Designing a minibinder against ribosomal protein L29

The target is 50S ribosomal protein L29 from Rhizobiaceae: MTEADLLREEIAELDAQIFRLKGSMNKGDNGVKLSKLAIITRLRDRCQRSLKALDRRNQEGAAA

The starting design is an 83-residue helical minibinder: ELTAIQVIKLIDNSSVSYKSLSQYIKRNGDEEMIRRIIKFISLFIDEIEKFLKENKIDKKEKKKLKKLLKRLKKVKKLLKKKK

The predicted pose of the binder on its target:
Amino acid sequence: MTEADLLREEIAELDAQIFRLKGSMNKGDNGVKLSKLAIITRLRDRCQRSLKALDRRNQEGAAA
Amino acid sequence: ELTAIQVIKLIDNSSVSYKSLSQYIKRNGDEEMIRRIIKFISLFIDEIEKFLKENKIDKKEKKKLKKLLKRLKKVKKLLKKKK
């Protein structure tokens, strides 16, 4: 499995957790869930930036 | 199969024994998977620490995040041991 494939899987899992956190925010205690949502979103964005850097290198090699 | 995110979700659950979880990961994960889990735990620790530093949050929320941070660090330490 390539590093890019691993990053895509990690991003997909992080997106799933973001949707689960958003869906679990009801009338109960949402305090720490909002903080976790922000933290996980930043981590997902980190992974996405790494993937874009890898994809940019691959596209430059293939396309010019 | 265990993913790094599933492990983090279990660590976040305060009712889960981190010692039992670490032993389960070592028994059932190969070395590559364990390294990926440790890497992702380290990234999550880093982001939590940054969030605590950059944001002004309630004492209650801060306590909960610090507890999560301690649990993540303990699991990381246990996974880095060869046994």

The site is mostly helical. One stretch of the target offers Leu6, Leu7 and Leu14 among the acidic Glu3, Glu10 and Glu13. Another runs from Val32 through Ile39 and Leu43 to Cys47, bordered by the basic Lys36, Arg42 and Arg46. The binder meets these with its first, third and fourth helices. Every structure and binding effect here is a computed estimate, and none is a measurement.

Each mutant is built on the best design so far, which I call the template, and compared with it. Substitutions always refer to the binder.

It seems from the prediction that the I5M/F51M/E61M mutant binds less strongly than the template, here the starting design. In the template, Ile5 rests against the target's Glu13, Leu14 and Gln17, Phe51 covers its Ser35, Ala38 and Ile39, and Glu61 lies against its Gly31. Flexible methionines may fit these widely spaced spots less well, but the mutant has no reliable docked structure, and the blame cannot be divided among the substitutions.

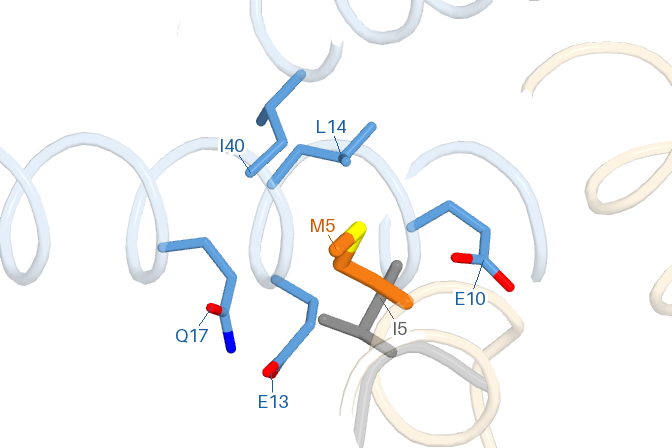
I5M near the target's Glu10, Glu13, Leu14 and Gln17, with the old side chain in gray, the new one in orange and target residues in blue. The close-ups each come from a single predicted structure, whose polar contacts are dashed; some don't hold up in repeat predictions, and the text doesn't count them.

The R36E/F40A/K64R mutant is predicted to perform far worse than the template. The binder's Arg36 normally touches the target's Leu6 and forms a salt bridge with Glu10. Its Phe40 lies across the target's Glu10, Leu14 and Leu43, and its Lys64 meets the target's Val32. The mutant's placement is uncertain. Putting an acid beside Glu10 and cutting a large hydrophobic side chain down to a methyl group are both plausible costs, though neither is tested alone here.

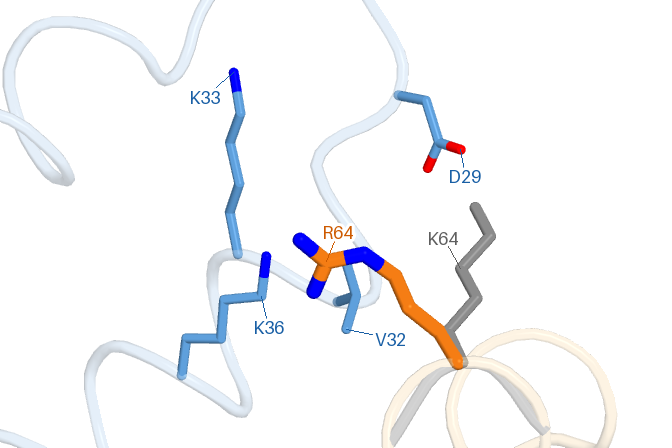
K64R near the target's Asp29, Val32, Lys33 and Lys36, with the mutant laid onto the template's pose.

What L43V/I48L/L65V does, basically, is reduce predicted binding by a large margin. In the template, the binder's Leu43 meets the target's own Leu43, Ile48 sits on the target's Ile39, and Leu65 touches the target's Val32 and Ser35. All the replacements stay hydrophobic, yet no dependable complex emerges. Valine is shorter than leucine and less comfortable in a helix, so reach or helix stability may suffer. Substitutions that look conservative can be costly in combination.

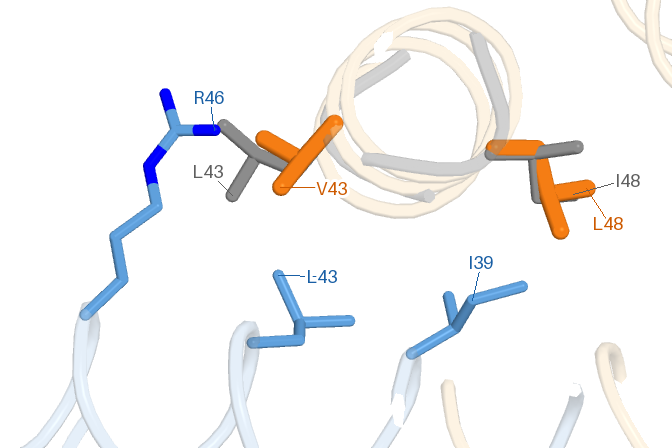
L43V and I48L near the target's Ile39, Leu43 and Arg46, with the mutant laid onto the template's pose.

The F40E mutant looks like a far worse binder than the template in the prediction, which cannot place it with any certainty. The substitution removes the ring that covers the target's Leu14 and Leu43 and brings a negative charge next to the target's Glu10. Burying a carboxylate among leucines is expensive, and another acid close by probably makes it more so.

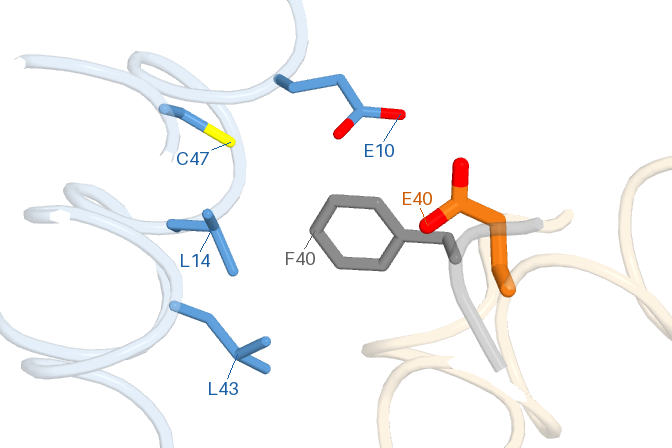
F40E with the target's Glu10, Leu14, Leu43 and Cys47.

In the computed comparison, E47W appears to compromise binding severely. The binder's Glu47 lies along the target's Arg42, Leu43 and Arg46 and forms a salt bridge with Arg46. Tryptophan cannot keep that charge pairing and needs much more room. With no trustworthy structure of the mutant complex, I cannot tell whether lost charge or added bulk matters more.

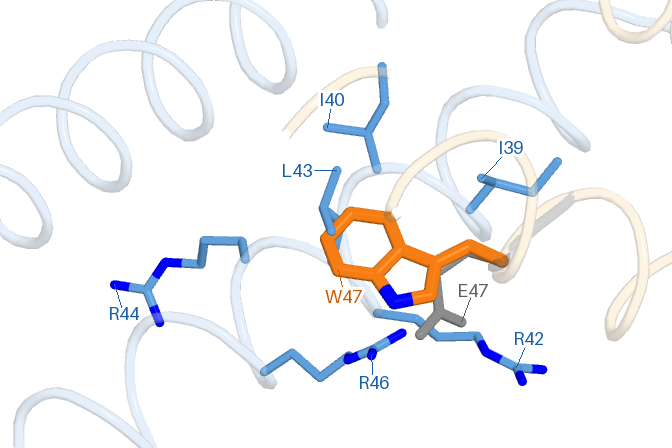
E47W near the target's Ile39, Arg42, Leu43 and Arg46, with the mutant laid onto the template's pose.

The way I see it, K64S is a predicted gain for binding, and it becomes the template. Ser64 touches the target's Val32 just as the lysine does. The new contacts are far away, where the binder's Ile5 reaches the target's Glu10 and its Lys39 pairs with the target's Glu3. Perhaps a short, neutral side chain lets the whole binder settle a little differently, since the local contact does not explain the gain.

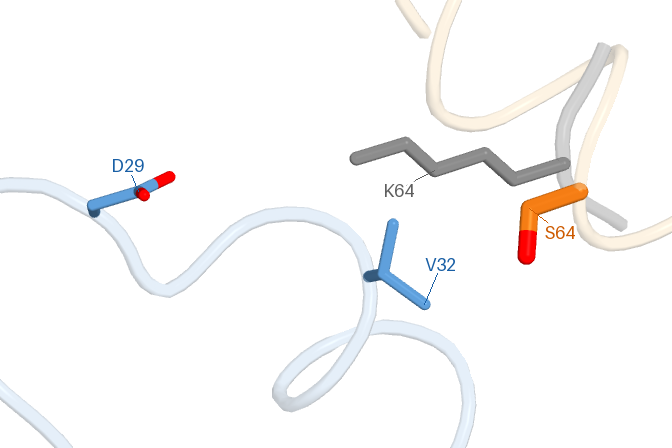
K64S with the target's Asp29 and Val32.

It seems that the R36K mutant binds less strongly than this template, as modelled. Arg36 here forms salt bridges with the target's Glu3 and Glu10 while touching Leu6. Lysine still lies against Leu6 and Glu10 but makes neither bridge, and the contacts gained with K64S disappear too. Positive charge alone is evidently not enough. Arginine's broad tip may offer a hydrogen-bonding geometry that lysine cannot match.

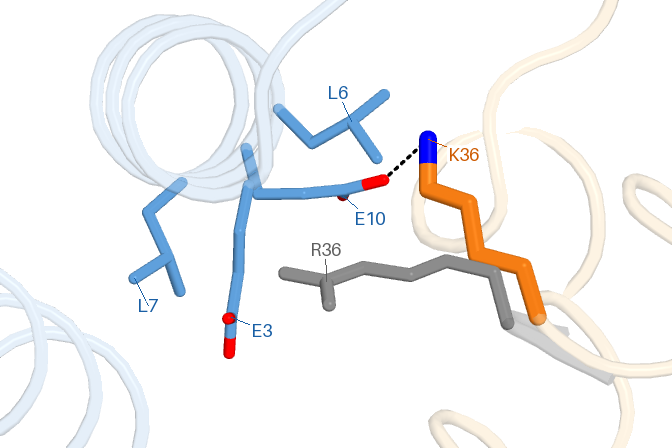
R36K with the target's Glu3, Leu6, Leu7 and Glu10.

Against the target, the I5A mutant is predicted to perform far better than the template. Ile5 presses its side chain against the target's Glu10, Glu13 and Leu14. Ala5 still touches Glu13 and Leu14, but now makes backbone hydrogen bonds to Glu10 and Gln17, and the backbone of the binder's Ala4 also bonds to Glu10. The likely reason is that a smaller side chain lets the start of the first helix come closer. Backbone NH groups in a helix's first turn have no partners within the helix, which makes them good donors for a glutamate.

There is a price: the binder's Arg36 and Lys39 lose their salt bridges to the target's Glu3, and its Phe40 leaves the target's Leu43. The trade is favorable in the prediction, and I5A joins K64S in the template.

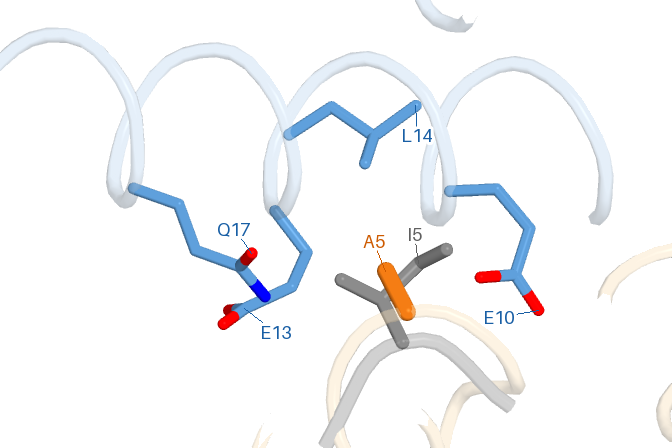
I5A with the target's Glu10, Glu13, Leu14 and Gln17.

What I48V does is leave predicted binding about where it was. Valine rests on the target's Ile39 as isoleucine does, so the extra carbon seems dispensable. The template keeps Ile48.

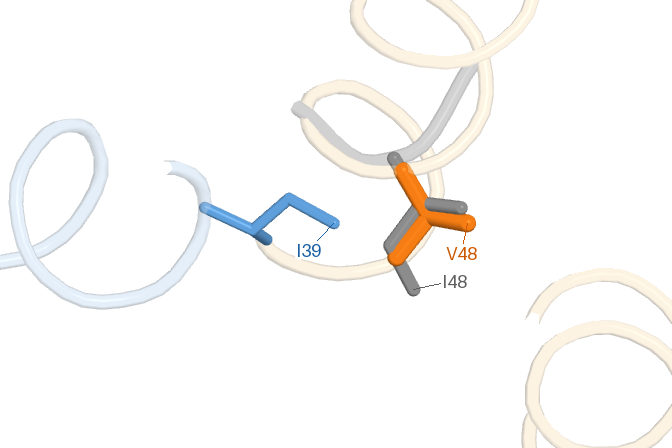
I48V with the target's Ile39.

The E32L/R36H/F40V mutant looks like a better binder than the template in the prediction. The binder's Glu32 only grazes the target's Leu6, whereas Leu32 settles against Thr2, Glu3 and Leu6. Arg36, by now touching just the target's Leu6, gives way to a histidine that lies on Leu6, Leu7 and Glu10 and hydrogen-bonds to Glu10. Val40 keeps the phenylalanine's contacts with the target's Glu10 and Cys47 and adds its Leu43. Elsewhere, the binder's Thr3 gains the target's Glu13, while its Lys9 and Phe44 lose touch with the target's Gln17 and Ile40, respectively.

Removing an acid near the target's Glu3 and covering its leucines more closely both make chemical sense, but no single substitution can take the credit. All three go forward into the template.

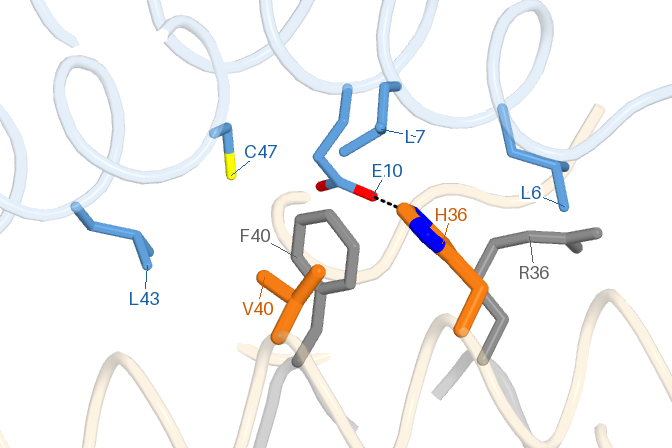
F40V and R36H with the target's Leu6, Leu7, Glu10, Leu43 and Cys47.

By the computed result, K9V/V16A/L43M appears to be neutral. Lys9 sits near the target's Arg20, a like charge, and valine removes that pairing but only brushes the target's Gln17. Position 16 is in a loop with no lasting target contact either way. Met43 lies on the target's Leu43 and Arg46 as leucine does. Relieving an apparent repulsion brings no net benefit in this combination, and the template stays.

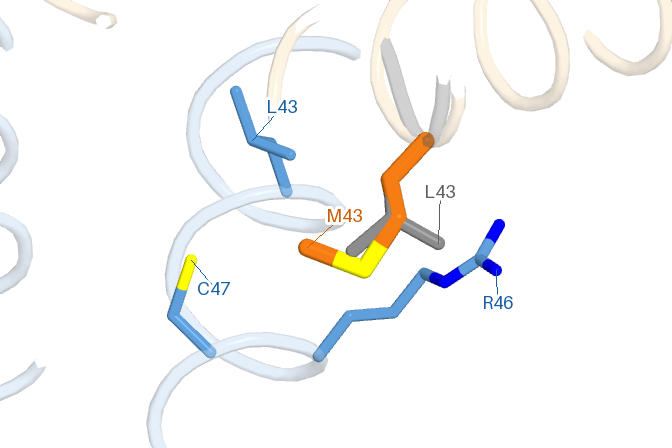
L43M with the target's Leu43, Arg46 and Cys47.

As I read the prediction, F51H is a non-event for binding. Histidine keeps the phenylalanine's contacts with the target's Ser35 and Ile39 but gives up Ala38. It also hydrogen-bonds to Ser35, as does the binder's Glu61 in this mutant. The polar gains may simply offset the lost hydrophobic cover, and Phe51 is retained.

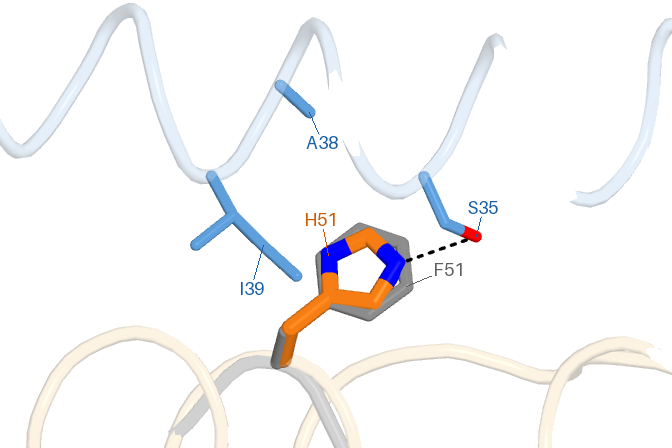
F51H with the target's Ser35, Ala38 and Ile39.

It seems that the V40I mutant has about the same predicted binding strength as the template. Isoleucine keeps the target's Glu10 and Leu43 and loses Cys47, while the binder's Phe44 regains the target's Ile40. Either branched hydrophobic residue appears to suit this spot, and valine stays.

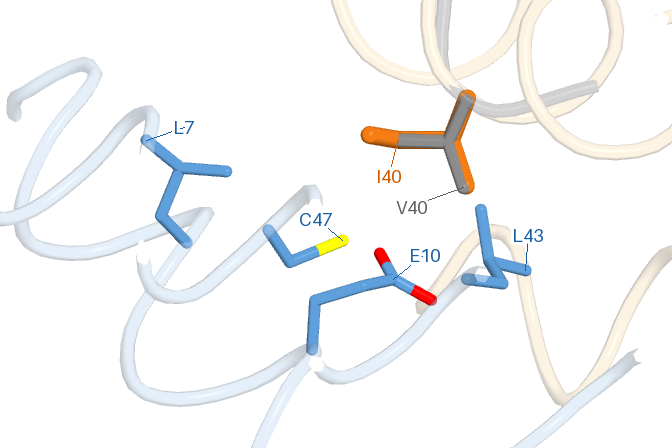
V40I with the target's Leu7, Glu10, Leu43 and Cys47.

The Y18P mutant is predicted to perform on a par with the template. Neither residue keeps up a contact with the target from this position in the second helix. Proline often disrupts helices, but it may be tolerated here because it falls near the helix's beginning. It is not carried forward.

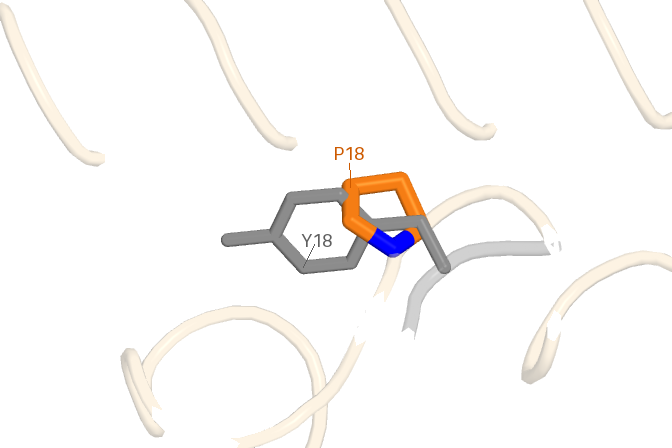
Y18P, with no target residue close enough to be drawn.

What D12T does is reduce predicted binding. The binder's Asp12 forms a salt bridge with the target's Lys36, which the neutral threonine hardly reaches. Renewed contact between the binder's Phe44 and the target's Ile40 does not make up for it. The charge pair seems to matter, although threonine's weaker preference for helices could also contribute. Asp12 stays.

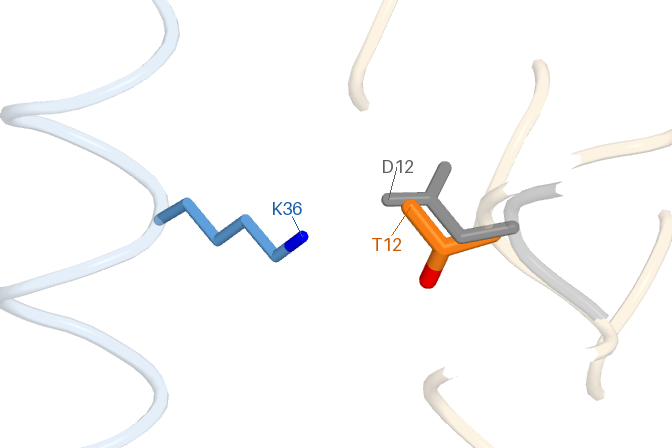
D12T with the target's Lys36.

The R35D/L43M/F51H mutant looks like neither a better nor a worse binder than the template in the prediction. The charge reversal at position 35 involves no stable target contact, and Met43 again keeps to the target's Leu43 and Arg46. His51 once more trades the target's Ala38 for a hydrogen bond to Ser35, joined by the binder's Glu61. This agrees with the earlier mutants carrying L43M or F51H, and the template is unchanged.

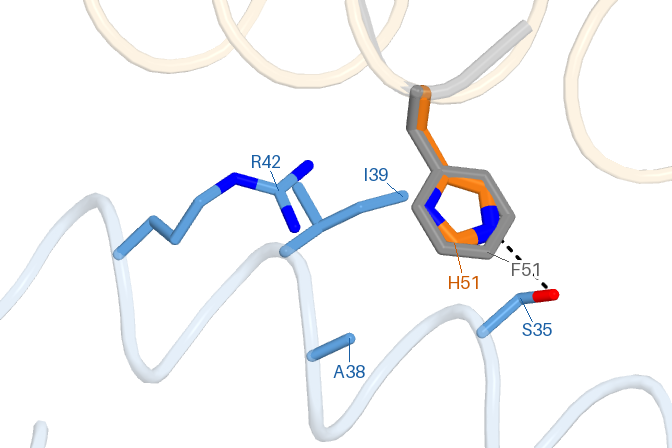
F51H with the target's Ser35, Ala38, Ile39 and Arg42.

In the modelling, V7M/F51H/I57L appears to be neutral. Position 7 has no persistent target contact, and position 57, in a loop, only skims the target's Ser35 with either side chain. His51 and Glu61 repeat their hydrogen bonds to Ser35. The binder's Phe44 picks up the target's Ile40, while its His36 and Val40 lose packing against the target's Glu10 and Cys47, respectively. These shifts seem to balance, and none of the substitutions is kept.

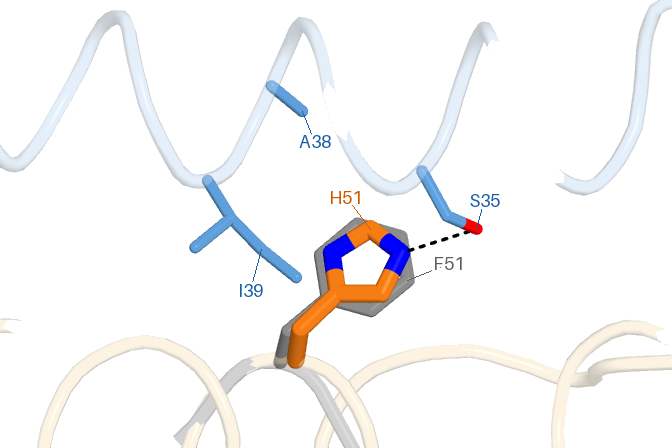
F51H with the target's Ser35, Ala38 and Ile39.

The way I see it, F51T makes no real difference to predicted binding. Threonine loses the ring's contacts with the target's Ser35 and Ala38 but still touches Ile39 and hydrogen-bonds to Arg42. The binder's Glu61 bonds to Ser35. Position 51 apparently needs no aromatic ring when polar contacts can stand in, though the template keeps phenylalanine.

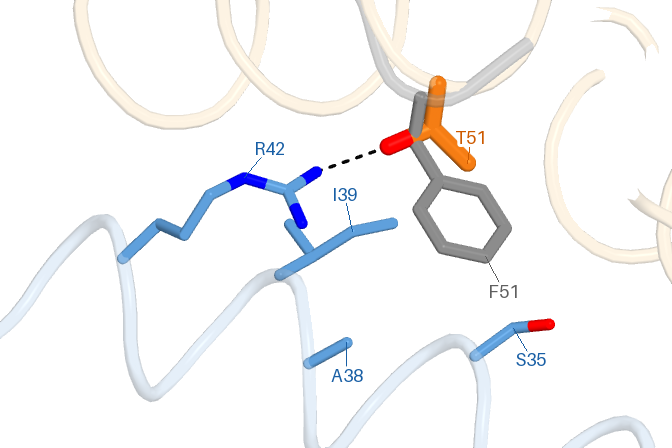
F51T with the target's Ser35, Ala38, Ile39 and Arg42.

It seems from the prediction that the E1Y mutant binds less strongly than the template. Both residues lie against the target's Met1, so the contacts offer no explanation for the loss. Glu1 stays.

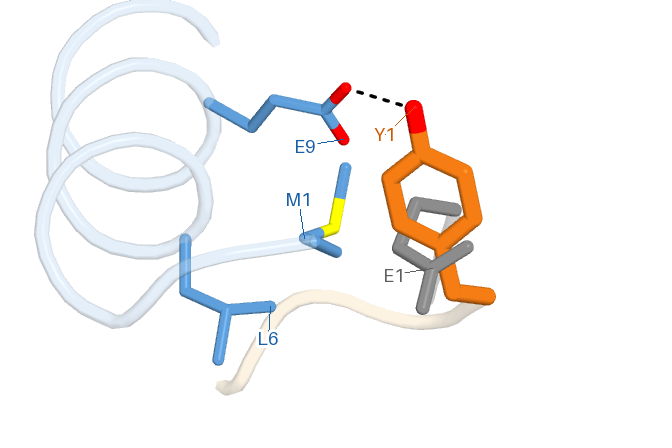
E1Y with the target's Met1, Leu6 and Glu9.

The best design overall is therefore I5A/E32L/R36H/F40V/K64S. It is predicted to bind far better than the starting design, and its interface is modelled with confidence.

Its sequence is: ELTAAQVIKLIDNSSVSYKSLSQYIKRNGDELMIRHIIKVISLFIDEIEKFLKENKIDKKEKKSLKKLLKRLKKVKKLLKKKK

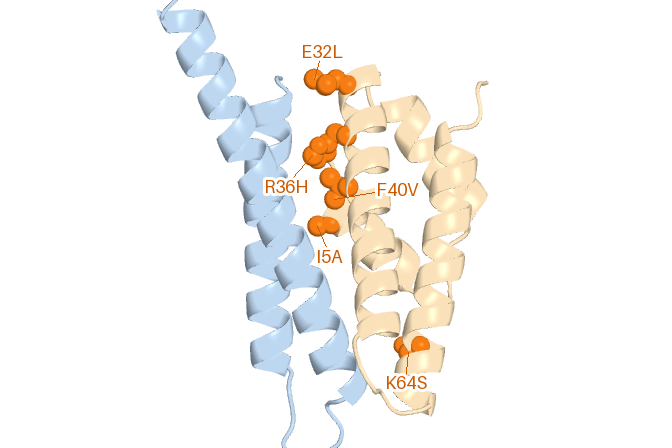
The final complex, with the target in pale blue, the binder in pale orange and the side chains that differ from the start as orange spheres.

The predictions favor a binder that fits closely around the target's Glu10. Alanine at binder position 5 is the clearest single gain, apparently because it lets the backbone at positions 4 and 5 hydrogen-bond to that glutamate. Leu32, His36 and Val40 are favored as a set, covering the target's Leu6, Leu7, Leu43 and Cys47, with His36 also bonding to Glu10. Position 40 takes valine or isoleucine equally well.

Further along, the favored designs keep hydrophobic side chains at binder positions 43, 44, 48 and 65 against the target's Ile39 and Leu43, though position 44 is never varied. Methionine appears acceptable at 43 and valine at 48. Position 51 accepts phenylalanine, histidine or threonine, and serine is preferred to lysine at 64. Acids answer the target's basic residues: Asp12 pairs with Lys36, and Glu47 with Arg42 and Arg46, supported by the untested Asp46 and Glu54.

The predictions argue against glutamate at binder position 40, tryptophan at 47, threonine at 12, lysine at 36 and tyrosine at 1, and against making the L43V/I48L/L65V substitutions together. What they favor is compact hydrophobic packing, room for the binder's backbone to reach the target's Glu10, and acidic side chains facing the target's Lys36, Arg42 and Arg46.